# Mutating a minibinder against a GCN5-related N-acetyltransferase

The starting design was a helical minibinder of 64 residues, modelled against a GCN5-related N-acetyltransferase from Roseobacteraceae. Every structure and outcome here reflects a computed view of the interface, with nothing measured at the bench.

Target sequence: MSLVAHETDRLSLQTWELQDFDAFAPIARDPDVMRFIADGRPWPDSRIGWFMGLQRAHHHSLGYCCWKLMEKGSDDLIGFCGIAPVLSMGETEIGWWLRPSHWHRGLAFEAASCVERAAFDVHGVSRLVARAYEANLPSVRLIRKLGMTFARSLDPTPVGSVLLFEKNAPPVDA

Starting binder: MKFKIDFDNFADYIEIINSPAYKKYKKMFKKALKNMLKEGLITEEYKKEQLKQFKEYALFTFFR

In silico complex, binder last:
């Protein structure tokens, strides 16, 4: 049973259920979505199922995950937004995917703004990182719009150059 | 970090899976599955499949 963790004007951010596979799988199989994800390749079913199970385990153990994005009104699953630990860096990373029909409508920024606030205010996270391929200009622009600052370039992949951004929680005023 | 589990450099993979951070993460994941099973949130078959896939995918990045 999905739990609503966070809400925005247009989105409900929820925990995952097994039946979400059929709605999510087309997004993870879409080459246009996946071209700037990791090795740039669409995911097989086993990796899709793994990702969903991981989010359920993260929620259960950490109290946060990459939440599925449900569009209000239609109840369509349109992607995800959330946070996850990055083992190699000892950091917490913010990230998102949206299906192509929902790009360029401000939805990714709406979700990411909500998740960032929740990370700092609710989930005990003092610092966030974000990674994006340099060529993924929409993602880089959105990361900068969130107020994240460039930290360094990471080792490139066959897809291209990778940029690392960071943001600390705002100071708490008295 | 956007590292892939299908590393060109097998030595990097071996170093990561032997690290204290990876071992701690694996323990957390196993404990989560054990508790979710006890709470009736997953089946034994689901838990076994998730543990099988951990070795394959735990180091894959899914962020952009």
């Amino acid at each position: 049973m999905s739990l609503v963790a966070h809400e925005t004007d247009r989105l409900s951010l929820q925990t995952w259920e097994l039946q979400d596979f059929d709605a999510f799988a087309p997004i993870a199989r879409d080459p246009d979505v996946m071209r700037f994800i990791a090795d740039g390749r669409p995911w097989p079913d086993s990796r899709i199922g793994w990702f969903m199970g991981l989010q359920r385990a993260h929620h259960h153990s950490l109290g946060y995950c990459c939440w599925k994005l449900m569009e209000k009104g239609s109840d369509d699953l349109i992607g995800f937004c959330g946070i996850a630990p990055v083992l190699s860096m000892g950091e917490t990373e913010i990230g998102w995917w949206l299906r192509p029909s929902h790009w360029h409508r401000g939805l990714a920024f709406e979700a990411a703004s909500c998740v960032e606030r929740a990370a700092f205010d609710v989930h005990g996270v003092s610092r966030l990182v974000a990674r994006a391929y340099e060529a993924n200009l929409p993602s880089v622009r959105l990361i900068r719009k969130l107020g994240m600052t460039f930290a360094r370039s990471l080792d490139p992949t066959p897809v291209g150059s990778v940029l690392l951004f960071e943001k600390n929680a705002p100071p708490v005023d008295a | 970090m956007k590292f892939k589990i299908d590393f060109d450099n097998f030595a990097d993979y071996i170093e990561i899976i032997n690290s204290p951070a990876y071992k701690k993460y694996k323990k957390m994941f196993k404990k989560a599955l054990k508790n979710m099973l006890k709470e009736g949130l997953i089946t034994e078959e689901y838990k076994k499949e998730q543990l099988k896939q951990f070795k394959e995918y735990a180091l894959f990045t899914f962020f952009r």

The binder laid its third and fourth helices along the target helix carrying Trp50, Leu54, Ala57 and His60. Its C-terminal tail, Phe60 to Arg64, reached toward the target's strands, among Cys66, Phe80, Trp97 and Arg131. All mutations below were in the binder, and each candidate was made from and compared with the reference, meaning the best design up to that point.

(1) The first candidate carried p.Thr61Asp. This tail threonine had rested on target Ala38 and hydrogen-bonded to target Arg131 and, through its backbone, to target Arg47. The candidate was predicted to bind much more tightly and became the reference. Asp61 gave up the Ala38 contact, kept the backbone bond and formed a salt bridge with Arg131. Pairing a carboxylate with that positive charge probably accounted for the gain.

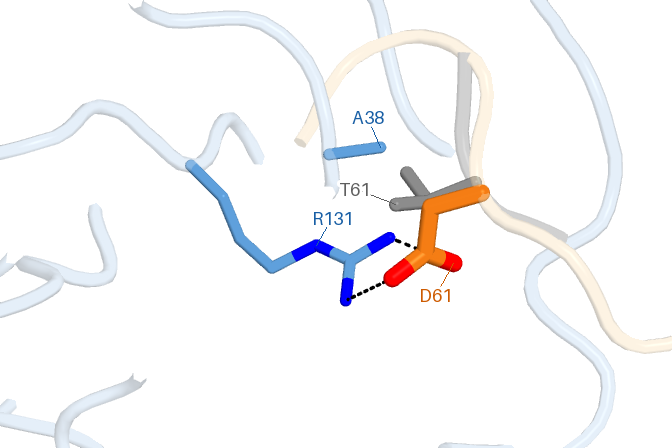
The p.Thr61Asp site with target Ala38 and Arg131, showing the old side chain in gray, the new in orange and target residues in blue. These views use one predicted model apiece and draw its polar contacts as dashes; some don't hold up in repeat predictions, and the text doesn't count them.

(2) In p.Phe63Leu, leucine replaced a tail ring that had nestled among target Cys66, Phe80, Ala84, Glu93, Ile94 and Gly95. Predicted binding was much weaker. Leu63 found no stable contact, the binder shifted, and its Asp61 lost both the salt bridge and the backbone bond. Leucine is hydrophobic, but it apparently could not fill the space of a flat ring.

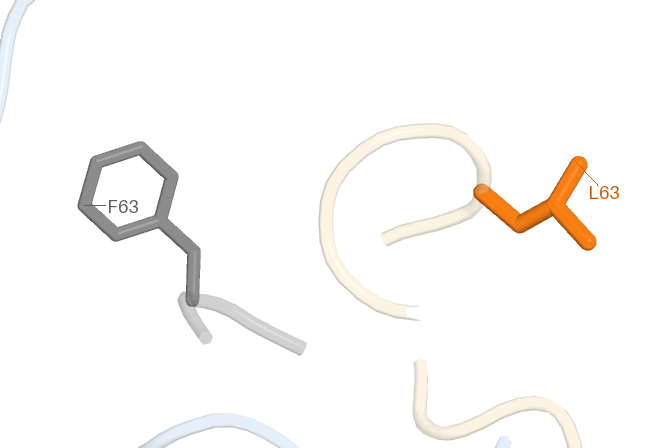
The p.Phe63Leu site, with the old binder overlaid on the new pose and no target residue near enough to draw.

(3) This candidate combined p.Tyr22Phe, p.Met36Phe and p.Phe63Leu. In the binder's third helix, Tyr22 had grazed target Leu87 and Met36 had leaned on target Arg56 and His60, while Phe63 had filled its pocket on the strands. The combination was predicted to bind more weakly. In a shifted pose, Phe22 had no lasting contact, binder Phe36 added target Ala57, and Leu63 only brushed target Ser88. The drop was smaller than with p.Phe63Leu alone, so the other mutations may have partly compensated.

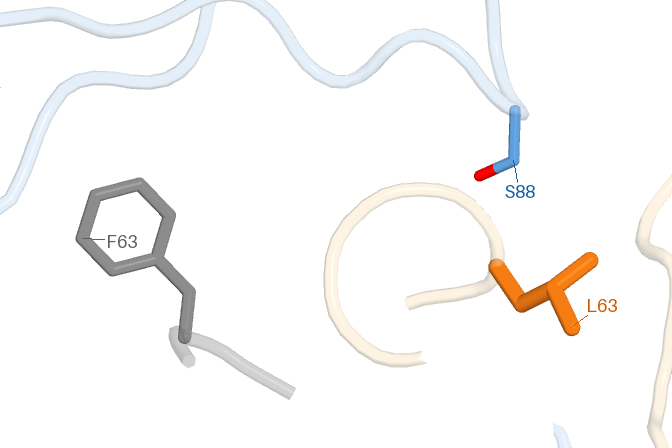
The p.Phe63Leu site and target Ser88, with the old binder overlaid on the new pose.

(4) Next came p.Ile5Glu, p.Asn35Thr and p.Met36Phe. Ile5, in the first helix, had made no consistent contact; Asn35 and Met36 had both touched target His60, and Met36 also target Arg56. This candidate was predicted to bind more tightly, and all three mutations joined Asp61 in the reference. Glu5 stayed off the target, Thr35 kept His60, and binder Phe36 covered target Arg56, Ala57 and His60, although binder Glu39 and Leu41 lost their hydrogen bonds. Broader coverage of the target helix by the ring is a plausible reason, but none of the three was tested alone.

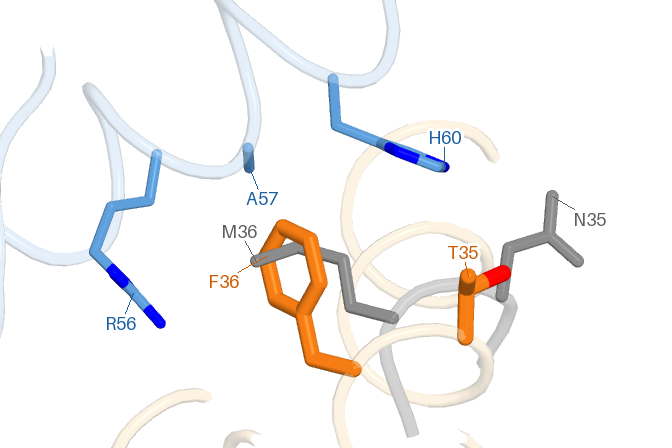
The p.Met36Phe and p.Asn35Thr sites with target Arg56, Ala57 and His60.

(5) With p.Tyr46Gln, glutamine replaced a fourth-helix tyrosine that had lain against target Leu18. Predicted binding was essentially unchanged, and the reference stayed. Gln46 hardly reached Leu18, while binder Gln53 gained a hydrogen bond to the target backbone and binder Gln50 lost one. The ring's contact seemed to contribute little.

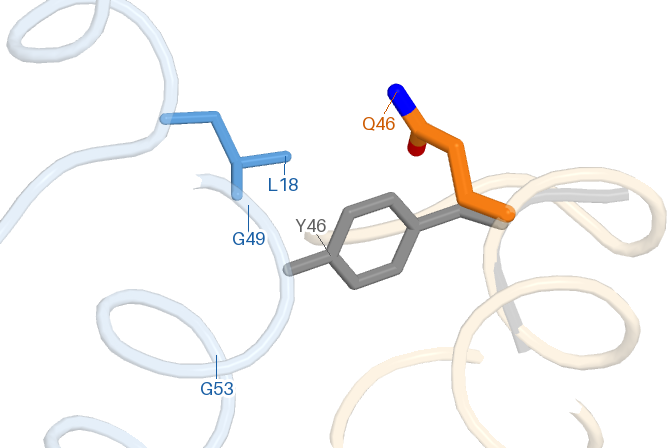
The p.Tyr46Gln site with target Leu18, Gly49 and Gly53.

(6) Further along that helix, p.Gln53Asp changed a residue that had touched target Trp50. The candidate was predicted to bind about as tightly as the reference and was not kept. Asp53 still met Trp50, suggesting that the position tolerated a shorter, charged side chain.

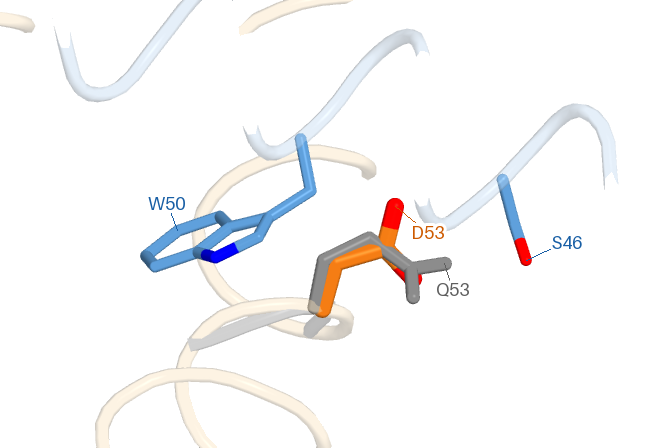
The p.Gln53Asp site with target Ser46 and Trp50.

(7) Here p.Gln53Asp came with p.Ala58Gly and p.Phe63Leu. Gln53 had contacted target Trp50, Ala58 had skimmed it, and Phe63 had sat among target Cys66, Phe80 and Glu93 to Gly95. Much weaker binding was predicted. Asp53 and Gly58 kept similar contacts, but Leu63 merely grazed target Ser88 and Arg131. Given the earlier single mutations, leucine was the likeliest cause, though glycine may also have loosened the helix.

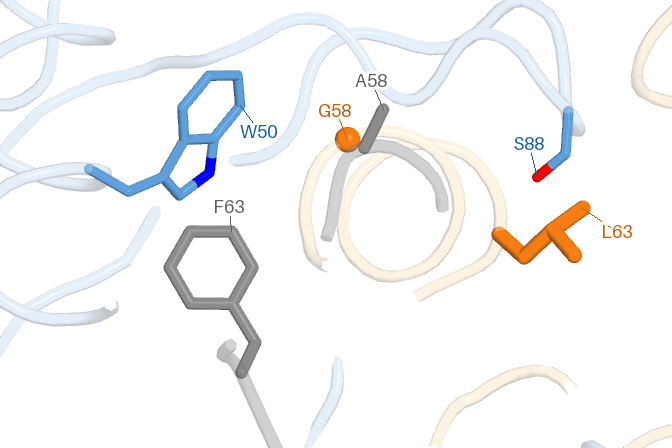
The p.Phe63Leu and p.Ala58Gly sites with target Trp50 and Ser88, the old binder overlaid on the new pose.

(8) The mutation p.Phe63Leu was then made alone in the current reference, replacing the ring beside target Cys66 and Phe80. Again the candidate was predicted to bind much more weakly. Leu63 only brushed target Ser88, the pose moved, and binder Asp61 lost its bonds to target Arg47 and Arg131. The ring appeared to hold neighboring tail residues in place as well.

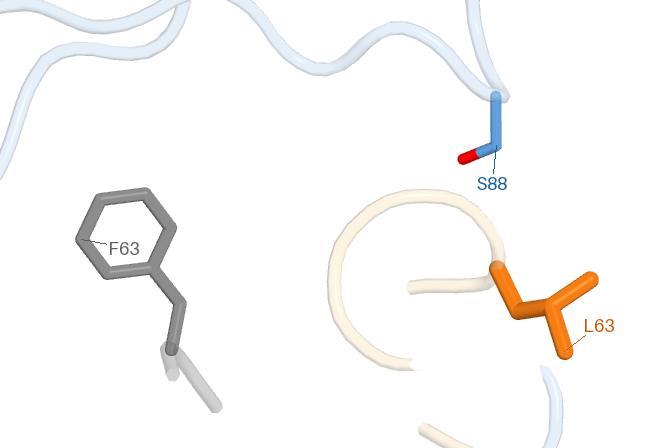
The p.Phe63Leu site beside target Ser88, with the old binder superposed on the new pose.

(9) In the fourth helix, p.Phe54Met replaced a ring that had pressed against target Trp50. The prediction was for much weaker binding. No reliable pose emerged, so new contacts could not be read. A flexible methionine may have supported the tryptophan contact or the binder's own fold less well, but that remains a guess.

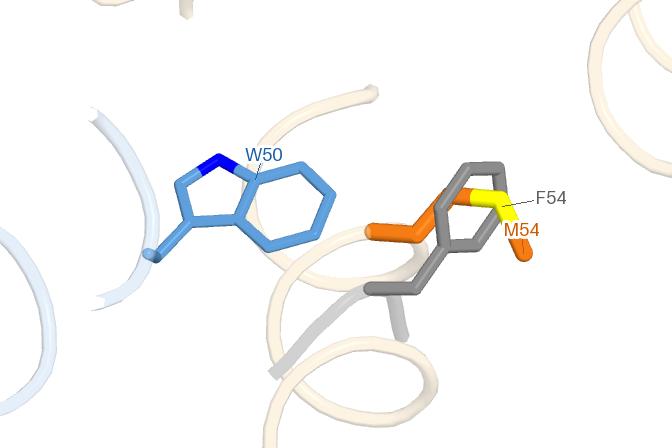
The p.Phe54Met site and target Trp50, with the variant placed on the earlier design's pose.

(10) The second-helix mutation p.Ile16Phe enlarged a side chain that had rested on target Ser88. This candidate was predicted to bind more weakly. Phe16 reached target Leu87 as well as Ser88, but binder Phe62 lost target Ala84 and Trp97, and binder Phe63 lost target Cys66. The added bulk may have bought a local contact by unseating the tail.

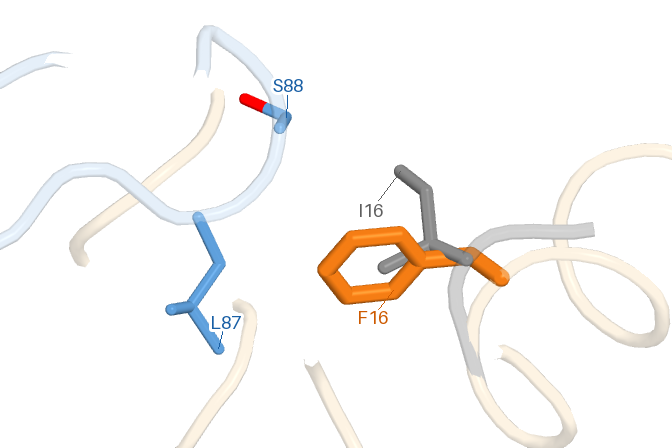
The p.Ile16Phe site with target Leu87 and Ser88.

(11) Another candidate joined p.Met1Pro, p.Asp8Lys and p.Phe63Leu. Met1 had lightly touched target Ala38 and Asp39, Asp8 in the first helix had no regular partner, and Phe63 had occupied its pocket. Together they gave much weaker predicted binding. Pro1 and Lys8 made no stable contact, Leu63 scarcely met target Arg131, and the binder shifted and lost its Asp61 salt bridge. This resembled p.Phe63Leu alone, so it revealed little about the other two.

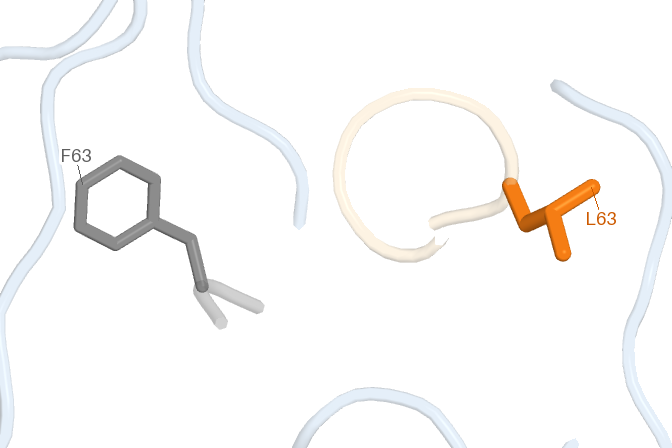
The p.Phe63Leu site, with the old binder superposed on the new pose and no target residue within drawing range.

(12) With p.Tyr22Met, methionine replaced the third-helix tyrosine that lay on target Leu87 in the reference. The candidate was predicted to bind much more weakly. Met22 still touched Leu87, while binder Arg64 lost target Arg131 and Tyr133. These contacts did not readily explain so large a drop.

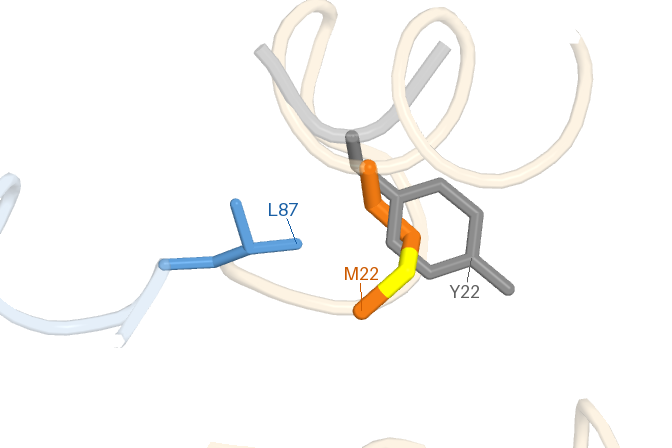
The p.Tyr22Met site with target Leu87.

(13) Back in the tail, p.Phe63Val put a small branched side chain in place of the ring against target Cys66, Phe80 and Glu93 to Gly95. Binding was predicted to weaken sharply. Val63 made only glancing contact with target Ile37 and Arg131, and binder Phe60 and Asp61 lost contacts with target Arg47. Valine was probably too short for the pocket.

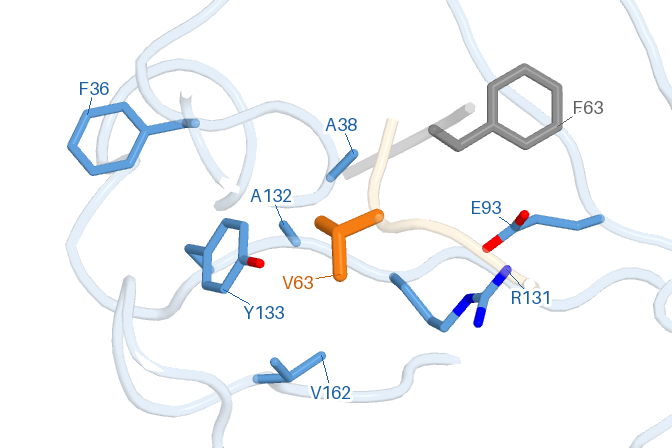
The p.Phe63Val site with target Phe36, Ala38, Glu93, Arg131, Ala132, Tyr133 and Val162.

(14) At the same position, p.Phe63Asp exchanged the pocket-bound ring for a carboxylate. This candidate too was predicted to bind much more weakly. Asp63 held no steady contact, the pose changed, and binder Asp61 lost its salt bridge. A negative charge would be expected to suit a largely nonpolar site bordered by target Glu93 poorly.

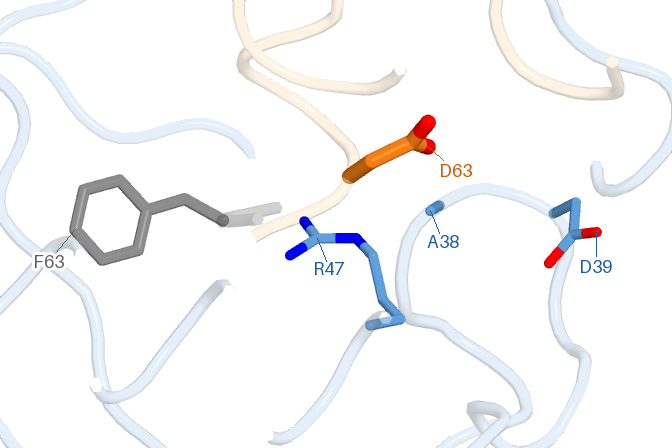
The p.Phe63Asp site with target Ala38, Asp39 and Arg47, the old binder overlaid on the new pose.

(15) The mutations p.Asp8Lys, p.Tyr22Phe and p.Phe63Leu were made together. Asp8 had been free of the target, Tyr22 had touched target Leu87, and Phe63 had lain against the strands. Predicted binding was far weaker. None of the new residues kept a stable contact, and in the shifted pose binder Tyr25 lost its packing against target His58. Leucine alone could have explained this, leaving the value of the tyrosine hydroxyl unresolved.

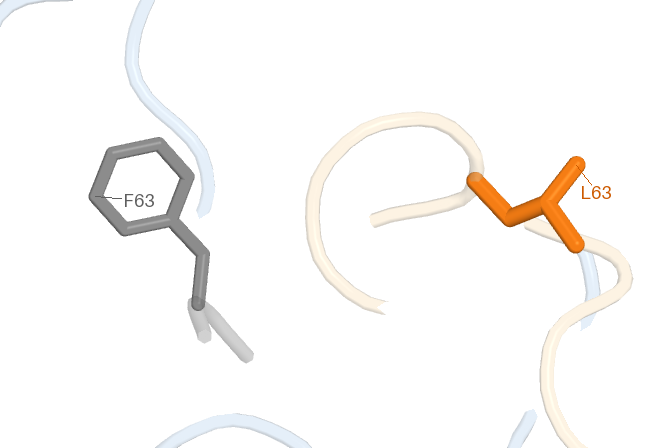
The p.Phe63Leu site in an overlay of the old binder on the new pose, with no target residue close enough to show.

(16) The mutation p.Phe62Pro replaced the tail ring surrounded by target Trp43, Phe51, Leu54, Cys66 and Ala84, at a position that also made a backbone hydrogen bond to target Trp97. The candidate was predicted to bind much more weakly. Pro62 touched only target Ala38, and binder Asp61 and Arg64 each lost a contact. Proline lacks both an aromatic ring and a backbone NH, and it constrains the chain, any of which could have mattered.

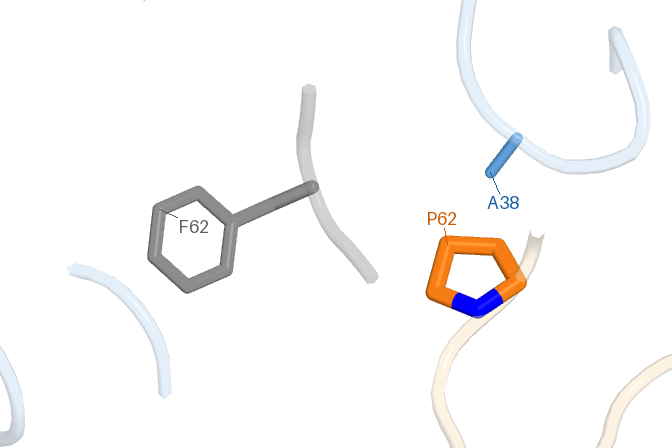
The p.Phe62Pro site and target Ala38, with the old binder superposed on the new pose.

(17) In p.Tyr22Gly, the side chain that had covered target Leu87 was removed. Much weaker binding was predicted. Gly22 hardly touched Leu87, the binder moved, its Phe62 lost the bond to target Trp97, and its Phe63 left target Cys66. Taken with the methionine result, this suggested that the tyrosine helped shape the binder so the tail could seat.

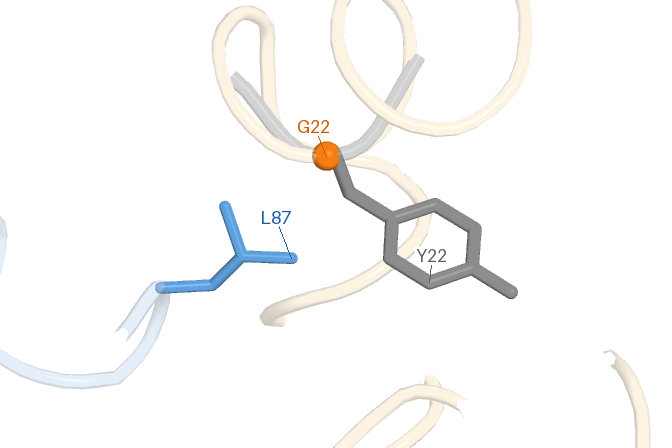
The p.Tyr22Gly site with target Leu87.

(18) This candidate carried p.Phe54Leu, p.Asp61Arg and p.Phe62Glu. Phe54 had met target Trp50, Asp61 had bonded to target Arg47 and Arg131, and Phe62 had filled the site by target Trp43 and Phe51. It was predicted to bind far more weakly, with no dependable pose. An arginine facing Arg131, a charge in a hydrophobic site and a missing ring at Trp50 were all plausible causes that could not be separated.

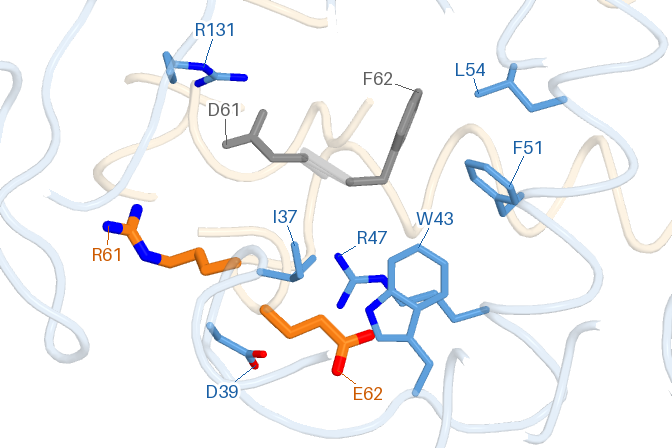
The p.Phe62Glu and p.Asp61Arg sites placed on the earlier design's pose, with target residues including Trp43, Arg47, Phe51, Leu54 and Arg131.

(19) With p.Phe63Tyr, a hydroxyl was added to the ring lying among target Cys66, Phe80 and Glu93 to Gly95. The candidate was predicted to bind more weakly, a smaller loss than with the other single mutations here. Tyr63 lay against target Ile37 and Arg131 instead, and binder Phe62 lost target Cys66, Ala84 and Trp97. The pocket apparently did not accommodate the hydroxyl, though the ring still found some packing nearby.

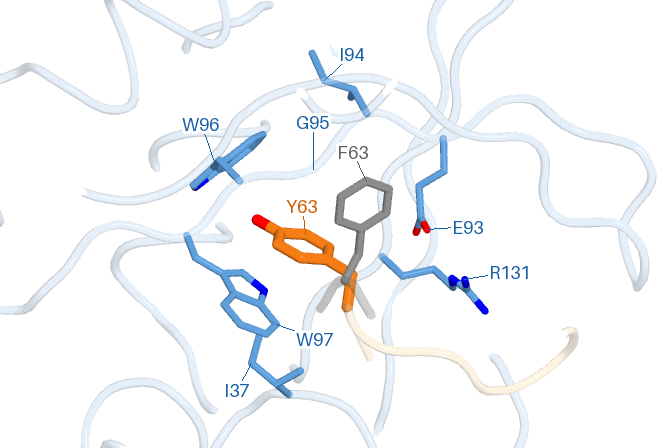
The p.Phe63Tyr site with target Ile37, Glu93 to Trp97, and Arg131.

The best design overall was candidate 4, carrying p.Ile5Glu, p.Asn35Thr, p.Met36Phe and p.Thr61Asp. It was predicted to bind much more tightly than the start, with a confidently modelled interface.

Final binder: MKFKEDFDNFADYIEIINSPAYKKYKKMFKKALKTFLKEGLITEEYKKEQLKQFKEYALFDFFR

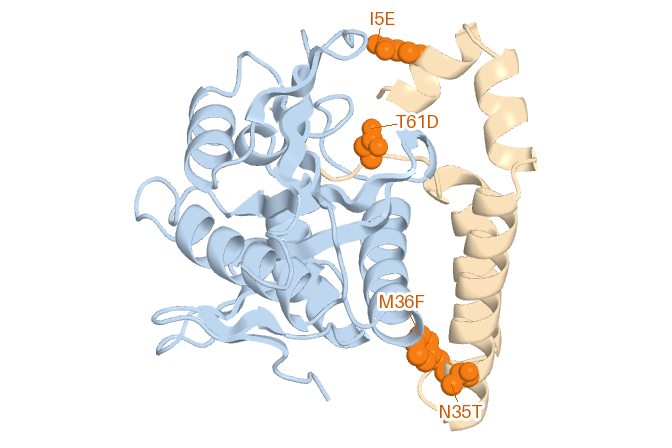
The whole final complex, with the target in pale blue, the binder in pale orange and the side chains that differ from the start as orange spheres.

For this target, the predictions favored a binder whose tail carried aspartate at 61 and phenylalanine at 62 and 63. Asp61 paired with target Arg131, Phe62 filled the hydrophobic site around target Trp43 and Phe51, and Phe63 fitted beside target Cys66 and Phe80. On the binder's helices, they favored keeping Phe54 against target Trp50 and Tyr22 against target Leu87. Binder Phe36 over target Arg56, Ala57 and His60 was favored as part of a set with Glu5 and Thr35, while binder positions 46 and 53 each tolerated the one polar replacement tried.

The predictions argued against leucine, valine, aspartate or even tyrosine at binder position 63, proline at 62, methionine at 54, methionine or glycine at 22, and a bulky ring at 16. Many candidates with weaker predicted binding lost tail contacts away from the mutated site, so a new local contact is best judged by whether the tail stays seated too.